The target was the cellobiose-specific IIB component of a bacterial phosphotransferase system, which couples sugar uptake to phosphorylation.

Target sequence: MKILLACAGGMSTGMLVTKMKEVAKSQNLVAEIEAYGISELEEHVAGADVILLGPQMGFQKAEVAQKYPAIPIEVIDMFDYGMMNGEKVLQLALSKIQK

The starting design was a 94-residue minibinder: SMETERLKREIREALDRLEKRVDEALREVERENPGDEELKGELRAAKRAIDRIRRALGEPIPLEEAELAEHAAEFIEEELKLLKRIHEERKRNQ

Computed backbone of the complex, before any changes:
């Protein structure tokens, strides 16, 4: 499965992705987990099963959903993002893929 | 540890100050642009995040988890700054 994060970038995003990968590995889950800025998404969206928006990008949810109507899109909870809770964010992604 | 409890105390004090700033921002939005439910919703989400950090700090936690709580509080402060800028921009466009 392919999980894309659309975030403002920075060290917090990289650490969150790292923690998500650690949780996926510990659960023997095969997942591509990548983070990009919104302007970069188009080059990476092929085959994505879900797009997660950082809380700073929440105001753009409707625009992103219109651009990629076939891909589930969800905004990461502000607490989970701030605490870098890789497990909760991975669970959010899985919940949108496994409807 | 004494180091962990000192950090937790510092974070709690920062959260108290931050929540006051969020409450003031909510009152300001309600006064100046009461129809902006999206912005008020984000400010309320910041309050909920602050409450969740407080609850986490109420538990016996290792130093590294207290350091994550500190990072989360700093992140919420940056979110508040963003939300205040958005409020000012939307106020000018009324």
């Amino acid at each position: 499965m392919k999980i894309l994060l659309a975030c403002a970038g920075g060290m917090s995003t990289g650490m969150l992705v790292t923690k998500m990968k650690e949780v996926a590995k510990s659960q023997n889950l095969v997942a591509e987990i990548e983070a990009y800025g919104i302007s970069e998404l188009e080059e990476h969206v092929a085959g994505a099963d879900v797009i997660l928006l950082g809380p700073q990008m929440g105001f753009q949810k409707a625009e992103v959903a219109q651009k990629y109507p076939a891909i589930p899109i969800e905004v990461i909870d502000m607490f989970d993002y701030g605490m870098m809770n890789g497990e909760k964010v991975l669970q959010l992604a899985l919940s949108k893929i496994q409807k | 540890s004494m180091e962990t409890e000192r950090l937790k105390r510092e974070i709690r004090e920062a959260l108290d100050r931050l929540e006051k700033r969020v409450d003031e921002a909510l009152r300001e939005v309600e006064r100046e642009n009461p129809g902006d439910e999206e912005l008020k919703g984000e400010l309320r989400a910041a309050k909920r995040a602050i409450d969740r950090i407080r609850r986490a700090l109420g538990e016996p936690i290792p130093l590294e988890e207290a350091e994550l709580a500190e990072h989360a509080a700093e992140f919420i402060e940056e979110e508040l700054k963003l939300l205040k800028r958005i409020h000012e921009e939307r106020k000018r466009n009324q």

The site was mostly helical. One stretch of the target supplied P55, Q56, G58 and the loop residue F59. Another, from D77 to M84, set the hydrophobic M78, F79 and M83 beside the acidic D77 and D80, with S12 nearby. The binder faced this surface with helices 2 and 3. All structures and outcomes here were computed rather than measured, and real binding may differ.

## Mutant 1: L39I

For binding to the target, L39I was predicted to be inconsequential. In helix 2, L39 had made no steady target contact, and isoleucine only grazed the target's F59. The binder's I76 picked up a contact with the target's M78, but the mutation was not kept.

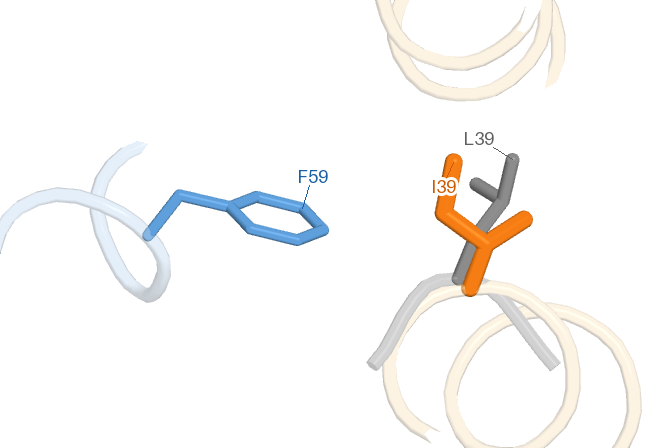
L39I beside the target's F59, with the old side chain gray, the new one orange and target residues blue. The close-ups each come from a single predicted structure, whose polar contacts are dashed; some don't hold up in repeat predictions, and the text doesn't count them.

## Mutant 2: F75N

In the prediction, F75N was highly detrimental to binding. From helix 3, the phenylalanine had lain against the target's P55, M78, Y81 and G82, and with asparagine the binder could not be placed reliably. A small polar amide probably could not replace so broad a nonpolar surface.

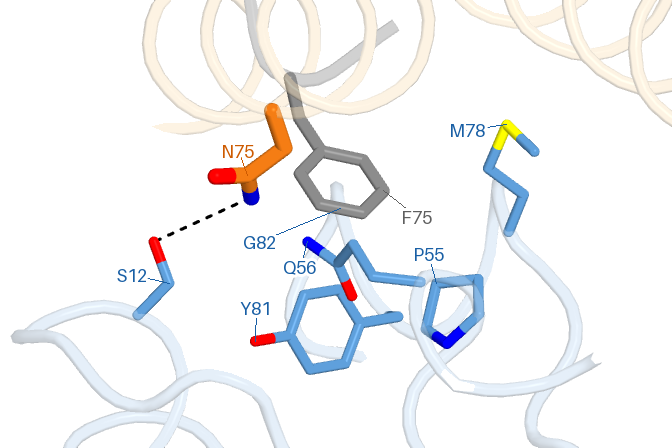
F75N with the target's S12, P55, Q56, M78, Y81 and G82.

## Mutant 3: A56L

What A56L did, basically, was boost predicted binding. Alanine at this helix 2 position had no steady partner, whereas leucine reached the target's M83, plausibly extending the hydrophobic interface. The binder's I76 and R90 also gained contacts with the target's M78 and F59, respectively. This became the best design so far.

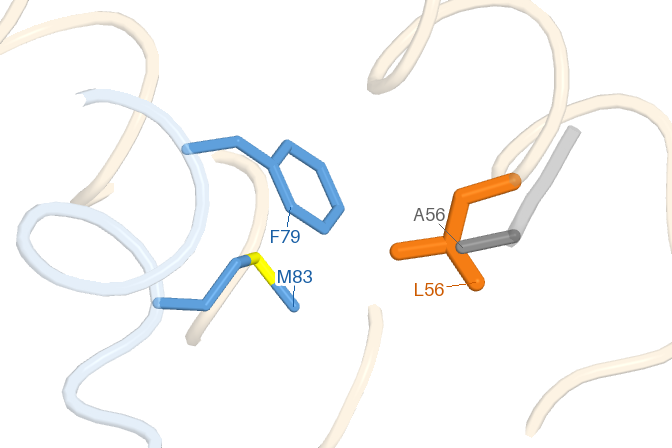
A56L with the target's F79 and M83.

## Mutant 4: I76W

Judged against the best design so far, the I76W mutant's modelled hold on the target was far looser. I76 in helix 3 had rested on the target's M78, and tryptophan left no convincing complex. The indole was probably too large for the space.

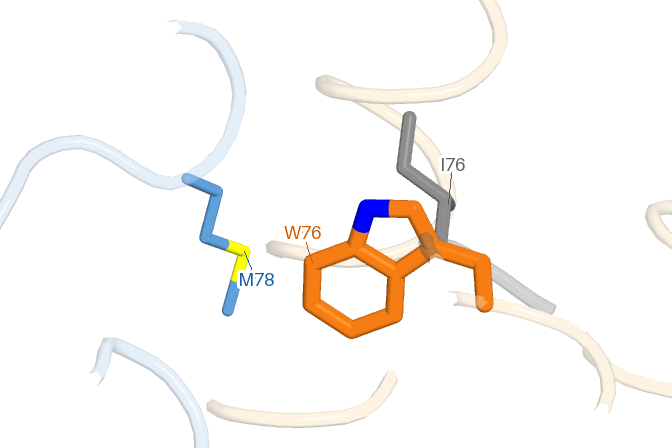
I76W beside the target's M78.

## Mutant 5: E79T

For predicted binding, E79T was beneficial. E79 in helix 3 touched the target's Q56 and M78, but no longer made the hydrogen bond to Q56 seen in the starting design. Threonine kept both contacts and restored that bond, perhaps because its short side chain held a polar group more steadily. It was carried forward with A56L.

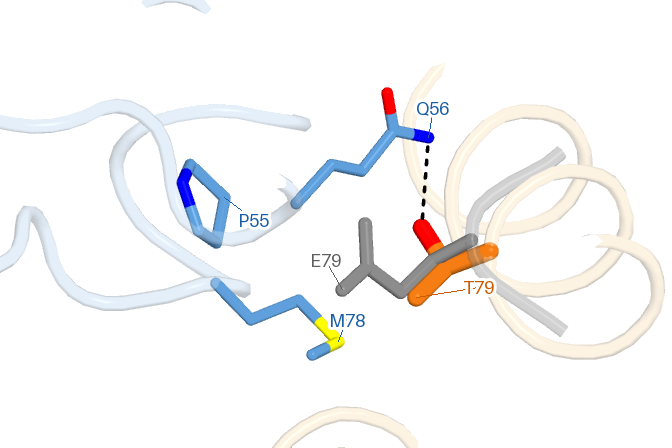
E79T with the target's P55, Q56 and M78.

## Mutant 6: A45M

A45M came out neutral for computed binding. The helix 2 alanine had only brushed the target's M78, while methionine settled against both P55 and M78. The binder's T79 lost its own contact with M78, however, so gain and loss may have cancelled. Alanine stayed.

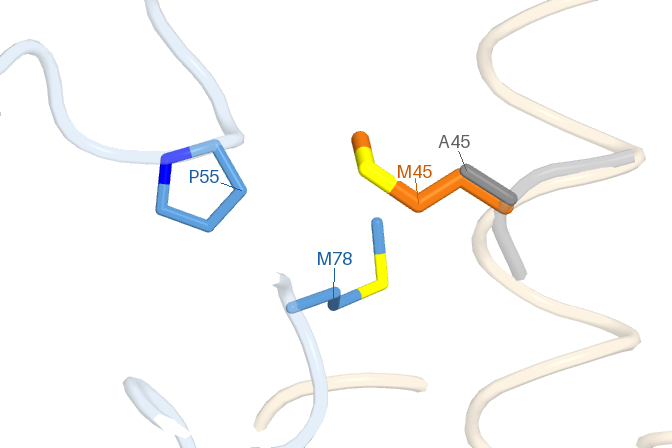
A45M with the target's P55 and M78.

## Mutant 7: I86Y

I86Y essentially left predicted binding as it was. Isoleucine and tyrosine both leaned on the target's F59 from helix 3, and the ring found no additional partner. The mutation was not kept.

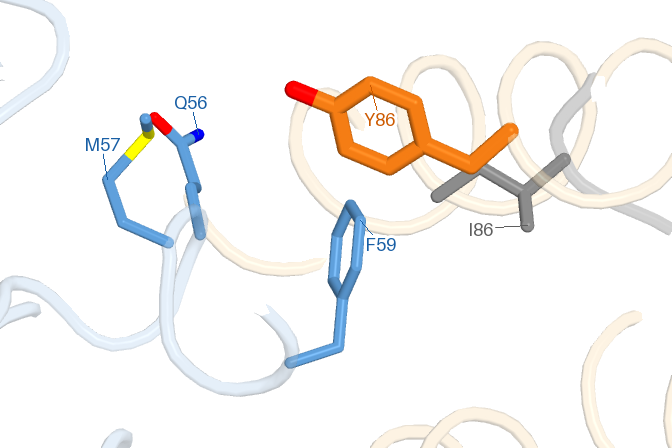
I86Y with the target's Q56, M57 and F59.

## Mutant 8: R52H

Compared with the best design so far, the R52H mutant was expected to hold the target far more loosely. R52 in helix 2 had formed salt bridges with the target's D77 and D80 while lying against F79. Histidine kept only the F79 contact, and the binder's H71 lost its hydrogen bond to the backbone of the target's G82. Shorter and mostly uncharged, histidine was presumably a poor partner for the acidic pair.

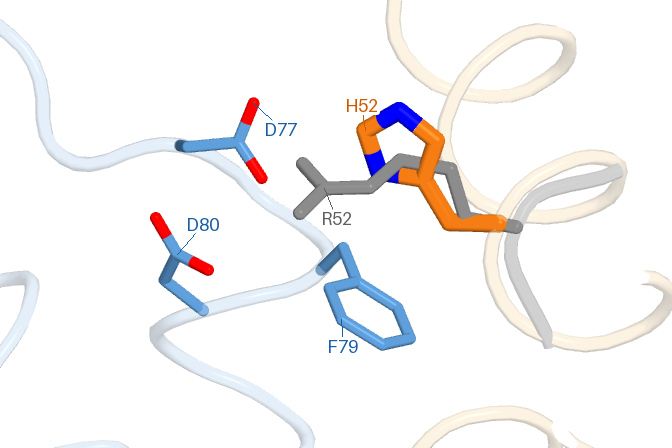
R52H with the target's D77, F79 and D80.

## Mutant 9: R90M

For modelled binding, R90M was very harmful. R90 in helix 3 had lain against the target's F59, and the mutant had no dependable binding mode. That contact hardly explained so large a loss, since methionine can also sit well against an aromatic ring.

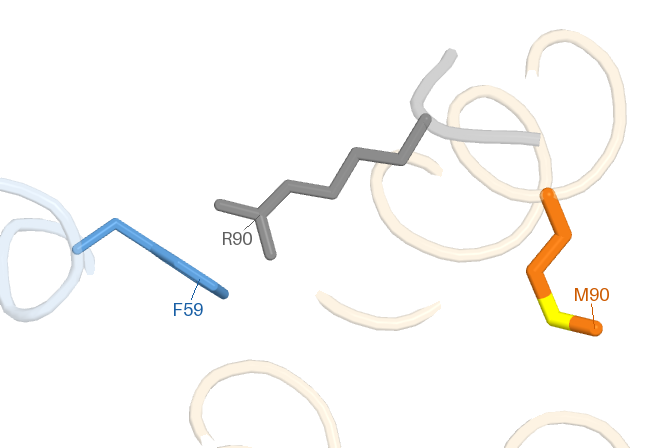
R90M laid onto the earlier design's pose, beside the target's F59.

## Mutant 10: R52A

R52A was computed to be severely detrimental to binding. Alanine offered neither arginine's charge for the target's D77 and D80 nor its long stem for F79, and the binder's placement became uncertain. Together with R52H, this suggested that the salt bridges were important.

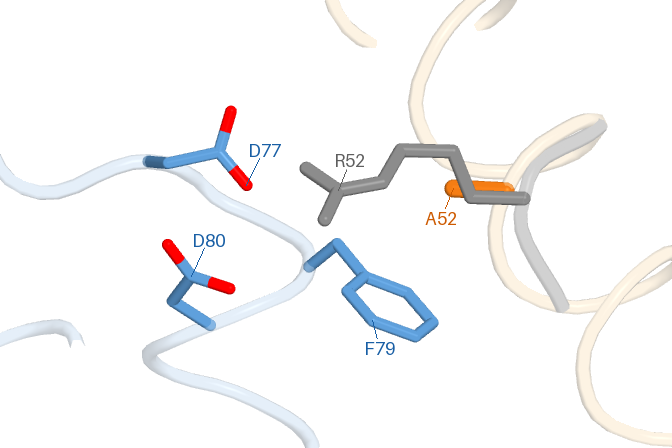
R52A laid onto the earlier design's pose, with the target's D77, F79 and D80.

## Mutant 11: I53H

What I53H did was sharply reduce predicted binding. I53 in helix 2 had nestled against the target's F79, and with histidine no well-defined complex emerged. A flat, polar ring probably suited this hydrophobic spot poorly.

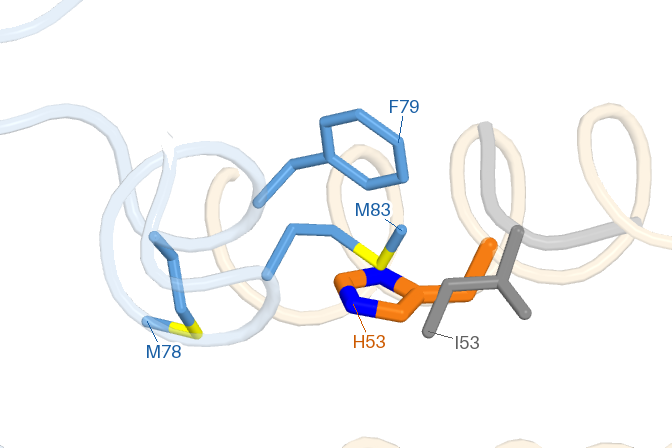
I53H laid onto the earlier design's pose, with the target's M78, F79 and M83.

## Mutant 12: A72I

Against the best design so far, the A72I mutant's predicted grip was much looser. A72 in helix 3 had sat against the target's G82 and M83, and isoleucine left the binder without a reliable position. Glycine lets a neighbouring helix approach closely, so there was probably no room for a branched side chain.

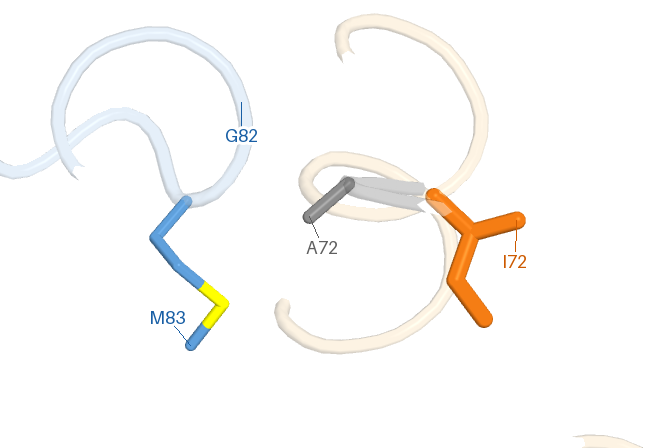
A72I laid onto the earlier design's pose, with the target's G82 and M83.

## Mutant 13: A72N

For binding to the target, A72N was predicted to be harmful. Asparagine kept alanine's contacts with the target's G82 and M83 and added a hydrogen bond to the backbone of F79. But the binder's H71 lost its hydrogen bond to G82, its F75 came away from that glycine, and its A46 left the target's M78. As with isoleucine, extra bulk seemed to disturb a close fit.

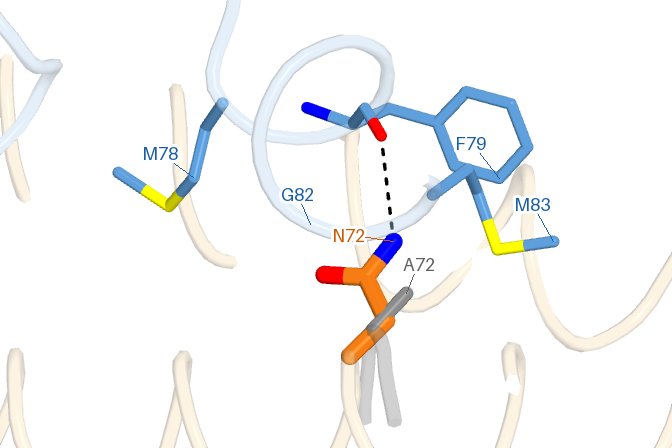
A72N with the target's M78, F79, G82 and M83.

## Mutant 14: I53L

I53L was neutral for modelled binding. Leucine met the target's F79 as isoleucine had. Read alongside I53H, this suggested that aliphatic character mattered more here than the exact branching. Isoleucine was retained.

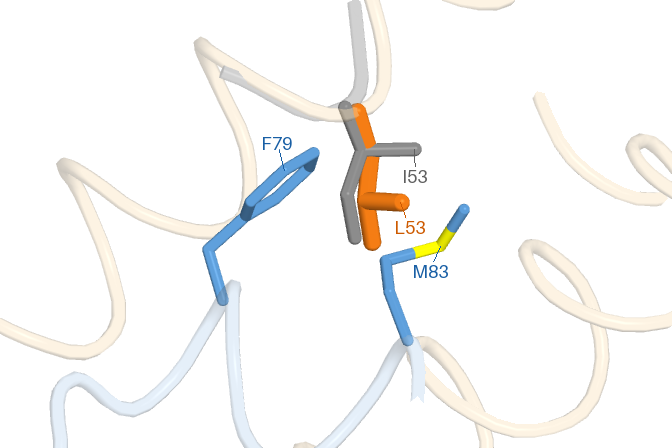
I53L with the target's F79 and M83.

## Mutant 15: E42Y

The effect of E42Y was to strengthen predicted binding. In helix 2, glutamate had touched only the target's F59. Tyrosine kept that contact, lay against G58 and hydrogen-bonded to its backbone. A ring tipped with a hydroxyl plausibly suited a patch offering both nonpolar surface and accessible backbone. It joined A56L and E79T in the best design so far.

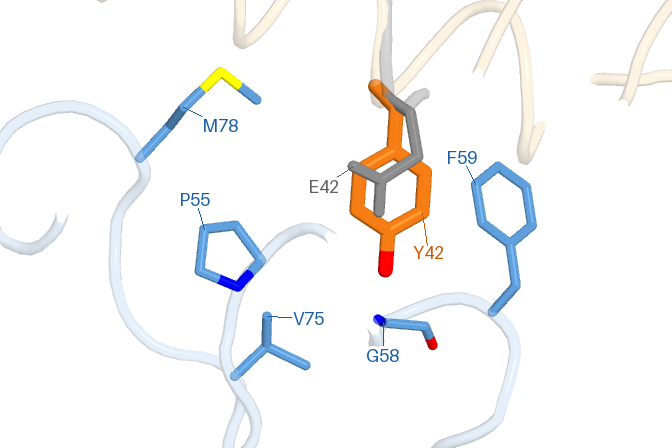
E42Y with the target's P55, G58, F59, V75 and M78.

## Mutant 16: T79K

Judged against that design, the T79K mutant's computed hold was far looser. Lysine still touched the target's Q56 but gave up threonine's hydrogen bond to it and the contact with M78. The binder's L39 also lost its contact with the target's F59, and the binder's Y42 its hydrogen bond to G58. Like glutamate, lysine may have been too long to fit as neatly as threonine.

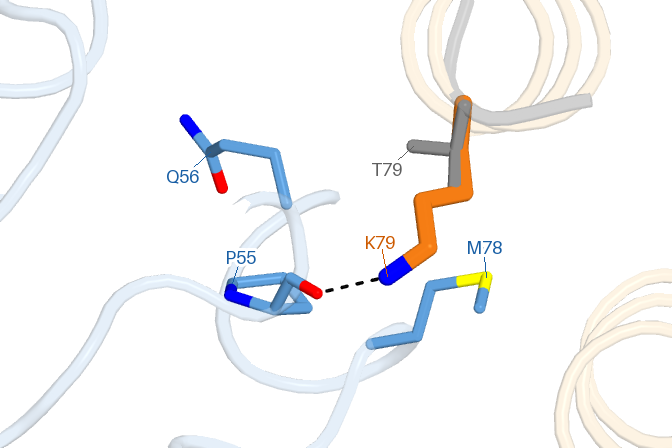
T79K with the target's P55, Q56 and M78.

## Mutant 17: A46K

For expected binding, A46K was very harmful. A46 in helix 2 had been tucked against the target's M78, and lysine gave no trustworthy arrangement of the two chains. A long, charged side chain was probably hard to accommodate against that methionine.

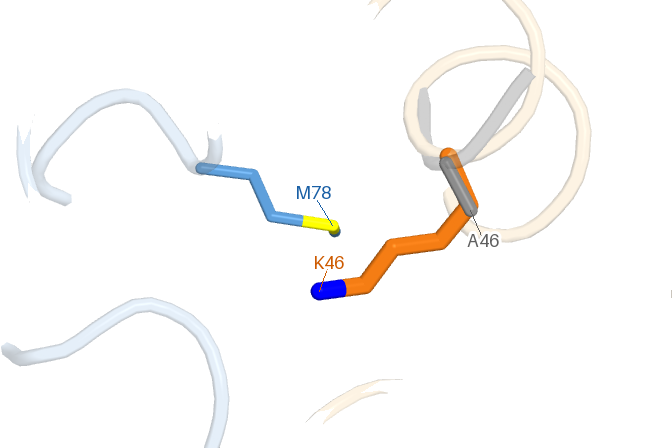
A46K laid onto the earlier design's pose, beside the target's M78.

## Mutant 18: E65D

E65D was predicted to be neutral for binding. Both acids merely skimmed the target's M83 from helix 3, so shortening the side chain changed little. The mutation was not kept.

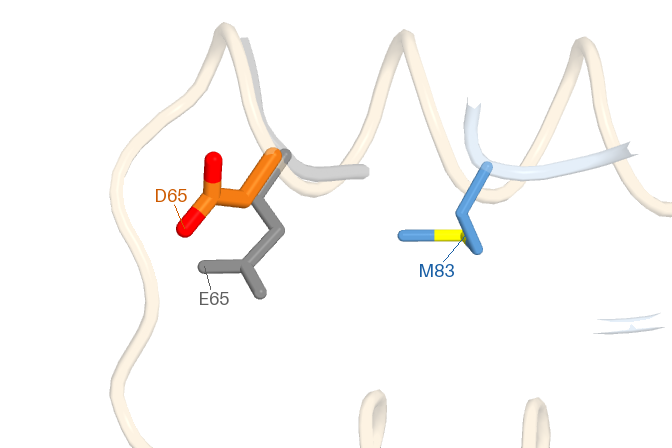
E65D beside the target's M83.

## The final design and what the target wanted

The best design overall carried E42Y, A56L and E79T, and was predicted to bind far better than the starting design.

Final sequence: SMETERLKREIREALDRLEKRVDEALREVERENPGDEELKGYLRAAKRAIDRIRRLLGEPIPLEEAELAEHAAEFIEETLKLLKRIHEERKRNQ

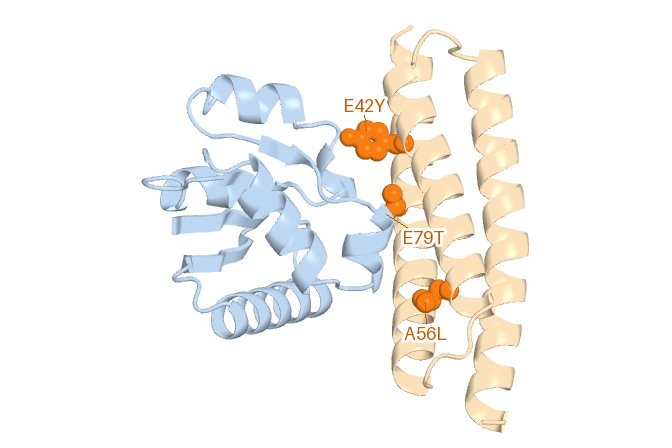
The final complex, with the target pale blue, the binder pale orange and the side chains that differ from the start as orange spheres.

The predictions favored a hydrophobic centre over the target's M78, F79, G82 and M83. On the binder, that meant phenylalanine at 75, isoleucine at 76, isoleucine or leucine at 53 and leucine at 56, with small alanines at 46 and 72. Around this centre they favored well-placed polar groups: arginine at 52 for the target's D77 and D80, threonine at 79 for its Q56, and tyrosine at 42 for its G58 backbone. The binder's H71 hydrogen-bonded to the target's S12 and G82 but was never varied, and arginine was preferred to methionine at 90 for unclear reasons.

The substitutions tried at binder positions 39, 45, 65 and 86 made little difference. The predictions argued against added bulk at 46, 72 or 76, polar replacements at 53 or 75, lysine at 79, and giving up the arginine at 52 or 90.